A surface that mixes leucines and tyrosines with charged side chains poses a chemical problem: a binder must cover the nonpolar groups without stranding the charges away from water. The target here, a HigB family toxin from a type II toxin-antitoxin system of an FCB group bacterium, presented such a surface. All structures and binding effects below are model predictions, and experiments might show otherwise.

Target sequence: MRVISRKPLNEFARLYPDSQPGLSAWWKIMKAKSYERPSALKRDFPSASFIGGETTVFNIGGNKYRLVANIVYTMRTVFVEGVYTHIEYDRLTRAGLLGS

Starting nanobody: QVQLVESGGGLVQAGGSLRLSCAASGSLGSIVAKGWYRQAPGKERELVAAIVNERIIKYADSVKGRFTISRDNAKNTVYLQMNSLKPEDTAVYYCNFIDKIIIGGGSELEGYWGKGTPVTVSS

The predicted pose of the binder on its target:
Amino acid sequence: MRVISRKPLNEFARLYPDSQPGLSAWWKIMKAKSYERPSALKRDFPSASFIGGETTVFNIGGNKYRLVANIVYTMRTVFVEGVYTHIEYDRLTRAGLLGS
Amino acid sequence: QVQLVESGGGLVQAGGSLRLSCAASGSLGSIVAKGWYRQAPGKERELVAAIVNERIIKYADSVKGRFTISRDNAKNTVYLQMNSLKPEDTAVYYCNFIDKIIIGGGSELEGYWGKGTPVTVSS
Repeated sequence: MRVISRKPLNEFARLYPDSQPGLSAWWKIMKAKSYERPSALKRDFPSASFIGGETTVFNIGGNKYRLVANIVYTMRTVFVEGVYTHIEYDRLTRAGLLGS
Repeated sequence: QVQLVESGGGLVQAGGSLRLSCAASGSLGSIVAKGWYRQAPGKERELVAAIVNERIIKYADSVKGRFTISRDNAKNTVYLQMNSLKPEDTAVYYCNFIDKIIIGGGSELEGYWGKGTPVTVSS
């Protein structure tokens, strides 16, 4: 997949260094693979959640962190919306600011 | 201390337009989201429009095509242009800023709310 961009991953890992292995693994898989549909993605990322529209949520570092991305399968492109702690993710979800 | 000041509400006839403004003052960190919520009498507060991470724009389905969110980052101000207003848009409109602040080797989200600006749309 074309992934745009690594910057939010690097910024988050500076604040939360234990996120780095999971974020690096996610990046390597996404850069190496070309997914044509959500079911193909789910095979590599079984815990991924598909929330409204083209938004996909990945678990990073077990349940500690969330990577939120918009995935346009027809373009083979992944737009990173942000990386959050579990608490930050829950607050943004309750505010209606994630998904759809 | 961050303070939000809303303006531009009032009484308008159906089909009319209003422009809401919300200026943030004080010390802000990195803004994650800013936008508008509304609460009608006897209803829960709902998202109207937001700008997330400076590029992701969200609208409630009920306002798509009628409302436009915009900002002036130099003034820490968010705007809501409300066109083709309907009686169902009658509510108190609240602006919200979500700030990401660095604390103790991590970060937290800090939410700020305005006092609200009433909007009444008469038929």

Residues are numbered sequentially along each chain, without an antibody numbering scheme. At the start, the binder's CDR1 touched target Leu92 and Leu97, its CDR2 reached Glu81, Tyr84, Leu97 and Leu98, and its CDR3 met Leu15, Tyr16 and the helix bearing Glu88, Arg91 and Leu92.

In terms of predicted binding, V52D was a large step backward from the starting design. Binder Val52, in CDR2, had rested against target Leu97, and the mutant could not be placed reliably. A carboxylate beside a leucine probably gave up water for nothing in return.

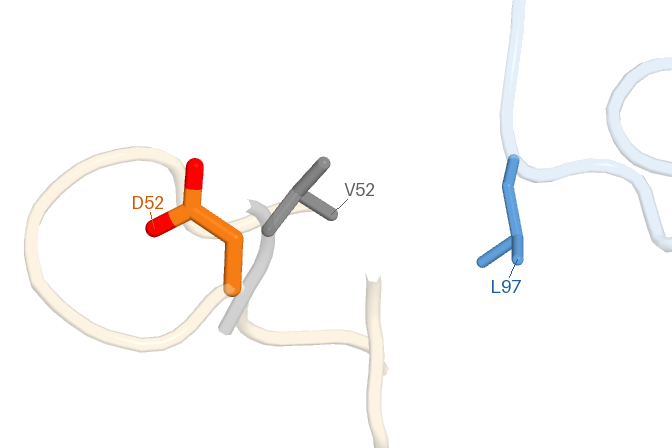
V52D beside target Leu97, with the old side chain gray, the new one orange and target residues blue. The close-ups each come from a single predicted structure, whose polar contacts are dashed; some don't hold up in repeat predictions, and the text doesn't count them.

Judged against the starting design, the modelled hold of the L109Y and G111E mutant was far looser. In CDR3, Leu109 had lain against target Glu88, Arg91 and Leu92, with a backbone hydrogen bond to Arg91, which binder Gly111 only grazed. No convincing complex emerged. Both replacements added bulk, and either could have been responsible.

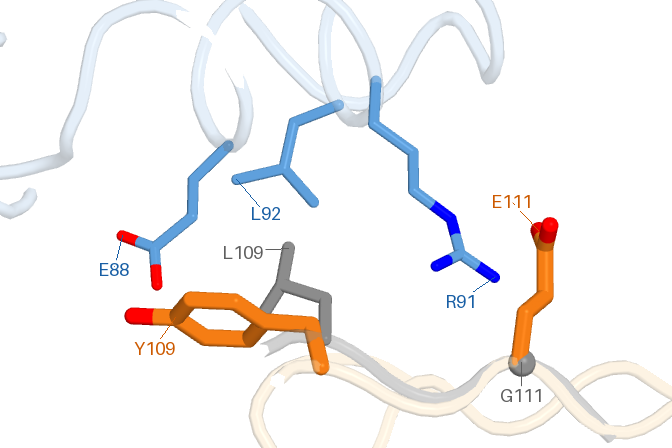
L109Y and G111E overlaid on the earlier pose, with target Glu88, Arg91 and Leu92.

The G105S mutant's predicted affinity probably stayed level with that of the starting design. Glycine and serine at this CDR3 position both merely brushed target Leu15, so the hydroxyl apparently had little to act on.

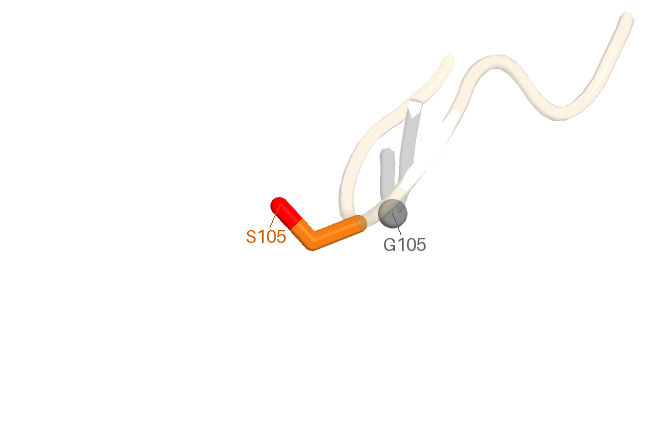
G105S, with no target residue near enough to draw.

Per the model, binding after A33S moved upward, and this mutant became the best design so far. Binder Ala33, in CDR1, had pressed on target Leu97, whereas serine scarcely reached it. The contacts did not explain the gain.

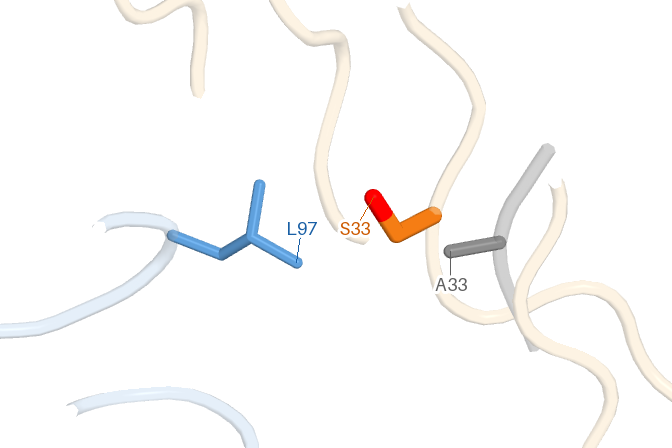
A33S beside target Leu97.

L109K was a major setback for predicted binding relative to the best design so far. The binder leucine's contacts with target Glu88, Arg91 and Leu92 gave way to an uncertain pose. Although lysine might have paired with Glu88, it plausibly fitted poorly against Leu92 and beside the positive Arg91.

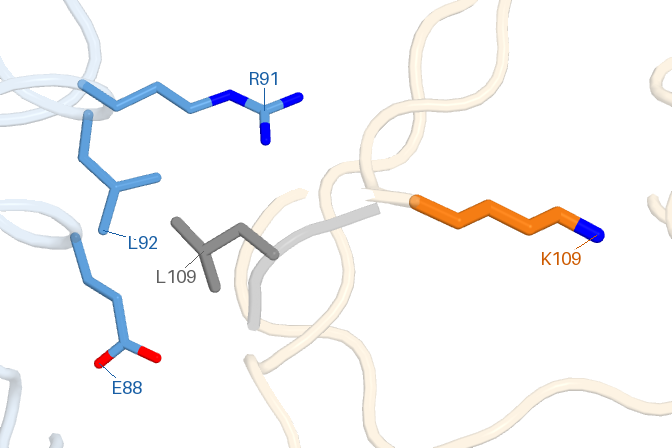
L109K overlaid on the earlier pose, with target Glu88, Arg91 and Leu92.

With K34M, the modelled hold was firmer than that of the best design so far, and the mutation was kept alongside A33S. Neither lysine nor methionine at this CDR1 position stayed in touch with the target. Any benefit was presumably indirect, perhaps through the nanobody's own packing.

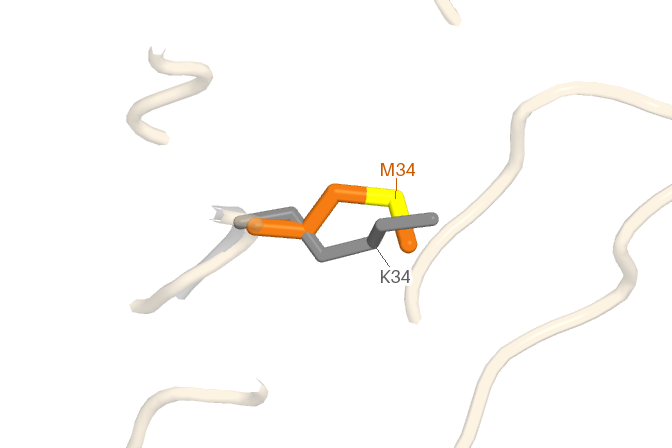
K34M, with no target residue near enough to draw.

The V32S mutant's predicted affinity sank far below the best design so far. Binder Val32, in CDR1, had by now settled against target Tyr84 and Leu92, and with serine the model found no dependable arrangement. A small polar group probably could not replace the valine's nonpolar cover.

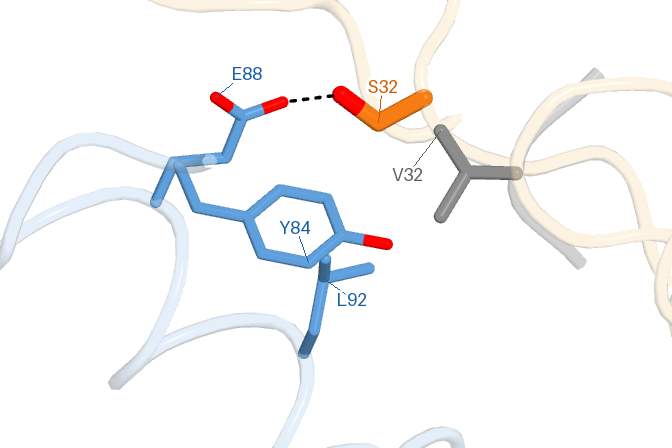
V32S with target Tyr84, Glu88 and Leu92.

Computed binding after S107N and L109V moved sharply downward from the best design so far. In CDR3, Ser107 had hydrogen-bonded to target Tyr16 and Glu88, and Leu109 had covered Glu88, Arg91 and Leu92. The mutant's placement was unreliable. Asparagine may have disturbed the bonds, or valine may have been too short, but the effects could not be separated.

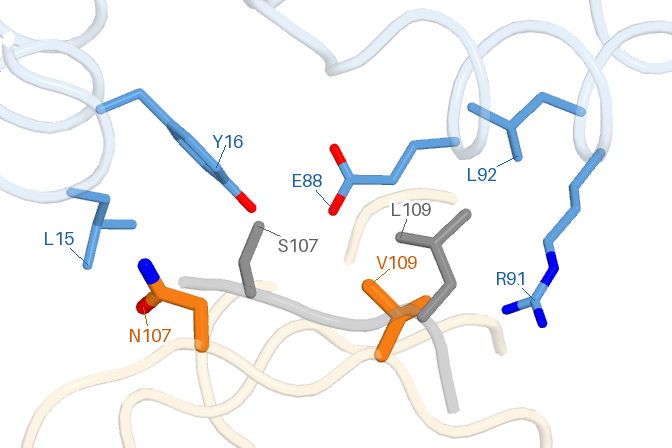
S107N and L109V overlaid on the earlier pose, with target Leu15, Tyr16, Glu88, Arg91 and Leu92.

In terms of predicted binding, N53I with E108T improved on the best design so far, and both were carried forward. In CDR2, Asn53 had touched target Glu81 and hydrogen-bonded to Tyr84. Isoleucine gave up that bond but nestled among Val68, Glu81, Tyr84, Leu92 and Leu98, a largely nonpolar hollow. In CDR3, Glu108 had only skimmed target Glu88, while Thr108 made a backbone hydrogen bond to it.

Elsewhere, binder Arg55 and Lys100 gained contact with target Asn70 and Tyr84, respectively, while framework Tyr37 and Leu47 let go of target Ala95 and Gly96. Filling the hollow and removing a negative charge near Glu88 were both plausible benefits, but neither mutation was tested alone.

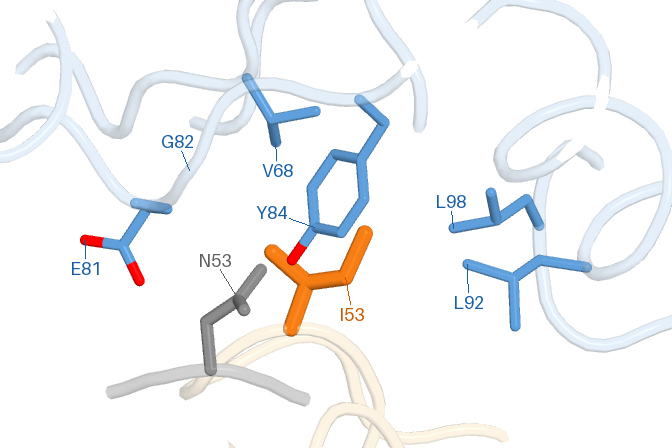
N53I with target Val68, Glu81, Gly82, Tyr84, Leu92 and Leu98.

Judged against the new best design, the I53Y and K100F mutant had a much looser modelled hold. Binder Tyr53 kept the isoleucine's contacts except that with target Glu81. In CDR3, Lys100 had formed a salt bridge with target Glu88 and a hydrogen bond to the Val83 backbone. Phenylalanine lay against Tyr84 and Glu88 but could make neither bond. The loss may have come from those missing bonds, from crowding in the hollow, or from both.

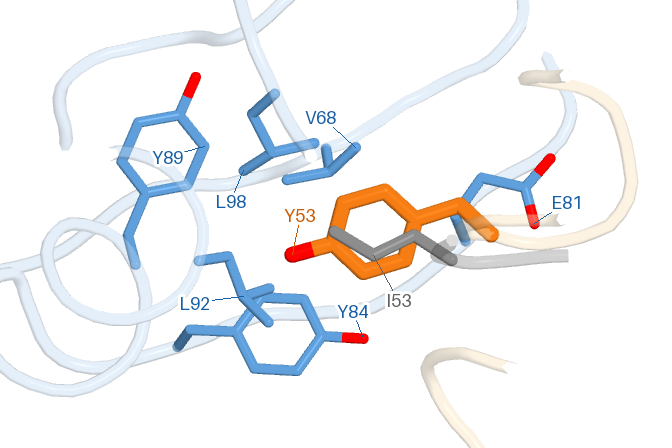
I53Y with target Val68, Glu81, Tyr84, Tyr89, Leu92 and Leu98.

The L109E mutant's computed affinity fell well below the best design so far. Glutamate still touched target Arg91 and formed a salt bridge with Arg94, but it left Glu88 and Leu92. CDR3 shifted: binder Asp99 and Ile101 found new contacts, while Lys100, Ile102 and Ser107 lost links to target Glu88, Leu15 and Tyr16, respectively. Since either charge was costly here, the leucine's nonpolar fit seemed to anchor the loop.

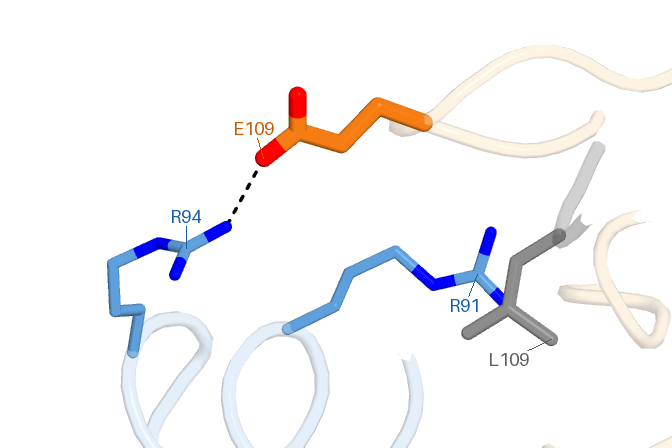
L109E with target Arg91 and Arg94, the old binder overlaid on the new pose.

Per the model, V52K with G105E took binding steeply downward from the best design so far. Binder Val52 had been lying against target Leu97 and Leu98. Lysine instead formed a salt bridge with Glu81 and hydrogen bonds to the backbone of Leu97 and Gly99, while binder Val32 lost target Leu92 and Ile53 lost Val68 and Tyr84. Binder Glu105, like glycine, hardly met target Leu15. The lysine was the likelier cause, given the V52D result, although it was not isolated.

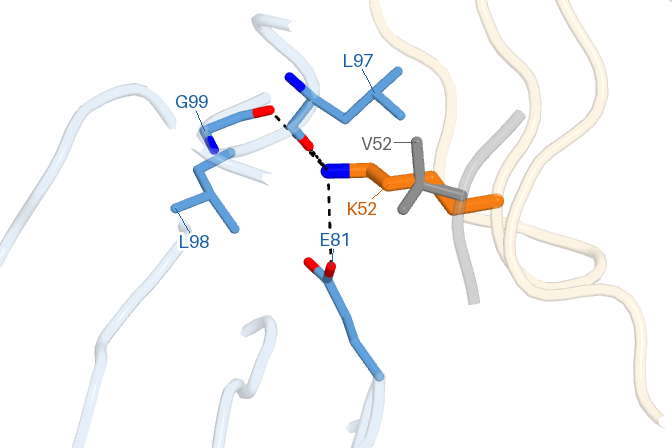
V52K with target Glu81, Leu97, Leu98 and Gly99, the old binder overlaid on the new pose.

For predicted binding, E54I with S107M was a large step back from the best design so far. In CDR2, Glu54 had sat against the like-charged target Glu81, which isoleucine hardly reached. Binder Met107 kept the backbone bond to target Tyr16 and lay against Phe12, Tyr16 and Tyr84, but lacked the serine's hydrogen bond to Glu88. Binder Lys100 also lost its salt bridge to that glutamate. The added nonpolar contact may not have repaid these losses, though E54I could have contributed.

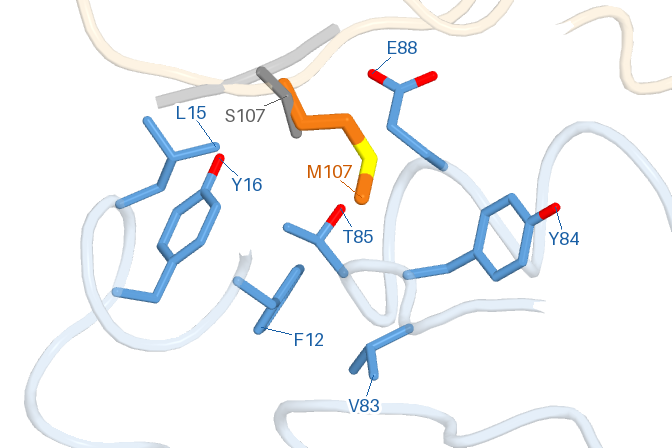
S107M with target Phe12, Leu15, Tyr16, Val83, Tyr84, Thr85 and Glu88.

The G105V mutant's modelled hold was neither firmer nor looser than that of the best design so far. Valine, like glycine, only grazed target Leu15, and binder Arg55 lost a contact with target Glu81 at no evident cost. Binder position 105 seemed too peripheral to matter much.

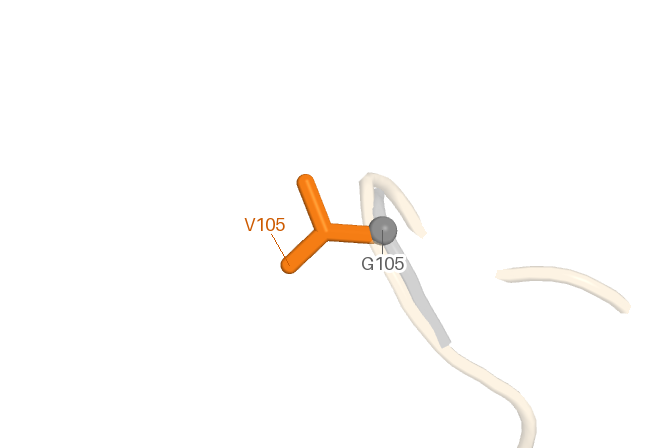
G105V, with no target residue near enough to draw.

With E54R, predicted affinity probably stayed level with the best design so far. Arginine turned the like-charge approach to target Glu81 into a salt bridge, while binder Leu109 lost its packing against target Arg91. That loss, or screening by water, may have offset the better pairing.

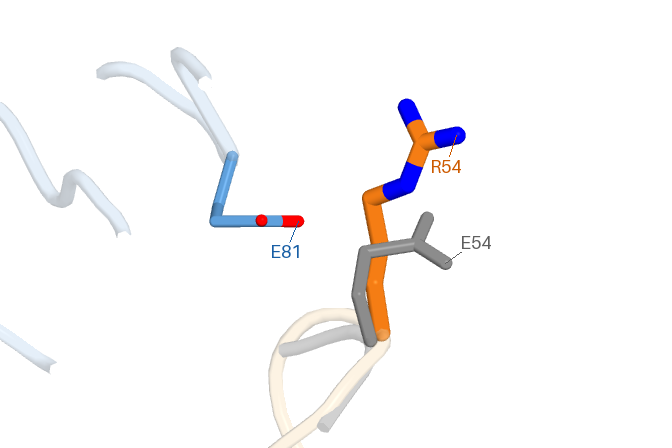
E54R beside target Glu81.

Computed binding after I56L moved neither up nor down from the best design so far. Both isomers at this CDR2 position lay against target Ile51 and Thr55, which suggested that branching mattered little. Binder Lys58 lost its hydrogen bond to the target's Gly99 backbone without apparent penalty.

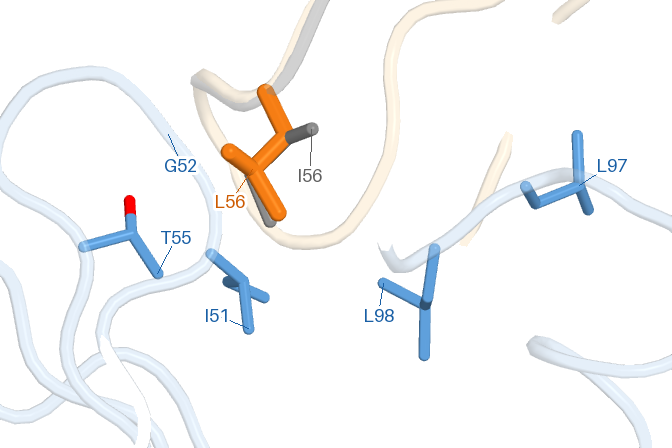
I56L with target Ile51, Gly52, Thr55, Leu97 and Leu98.

The best design overall carried A33S, K34M, N53I and E108T. It was predicted to bind far better than the starting nanobody, with moderate confidence in the modelled interface.

Final sequence: QVQLVESGGGLVQAGGSLRLSCAASGSLGSIVSMGWYRQAPGKERELVAAIVIERIIKYADSVKGRFTISRDNAKNTVYLQMNSLKPEDTAVYYCNFIDKIIIGGGSTLEGYWGKGTPVTVSS

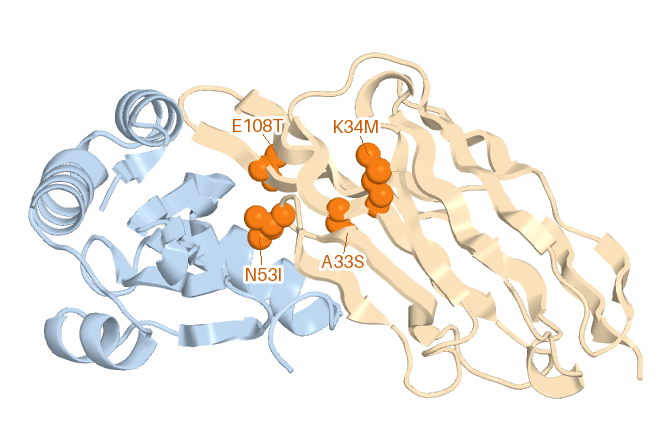
The final complex, with the target pale blue, the binder pale orange and the side chains that differ from the start as orange spheres.

Against this target, the predictions favored aliphatic side chains over the nonpolar patch formed by its Val68, Tyr84, Leu92, Leu97 and Leu98. The binder supplied Val32, Val52 and Leu109, each costly to replace, and Ile53, which arrived together with Thr108. Around target Glu88, the preferred design kept polar partners: Lys100 for a salt bridge, and Ser107 and Thr108 for hydrogen bonds, although these were changed only in pairs. Binder Ser33 and Met34 were favored for reasons the contacts left open, while positions 54, 56 and 105 tolerated the single substitutions tried. The predictions argued against a charge at binder position 52 or 109, against serine at 32, and against trading established nonpolar contacts for a new salt bridge.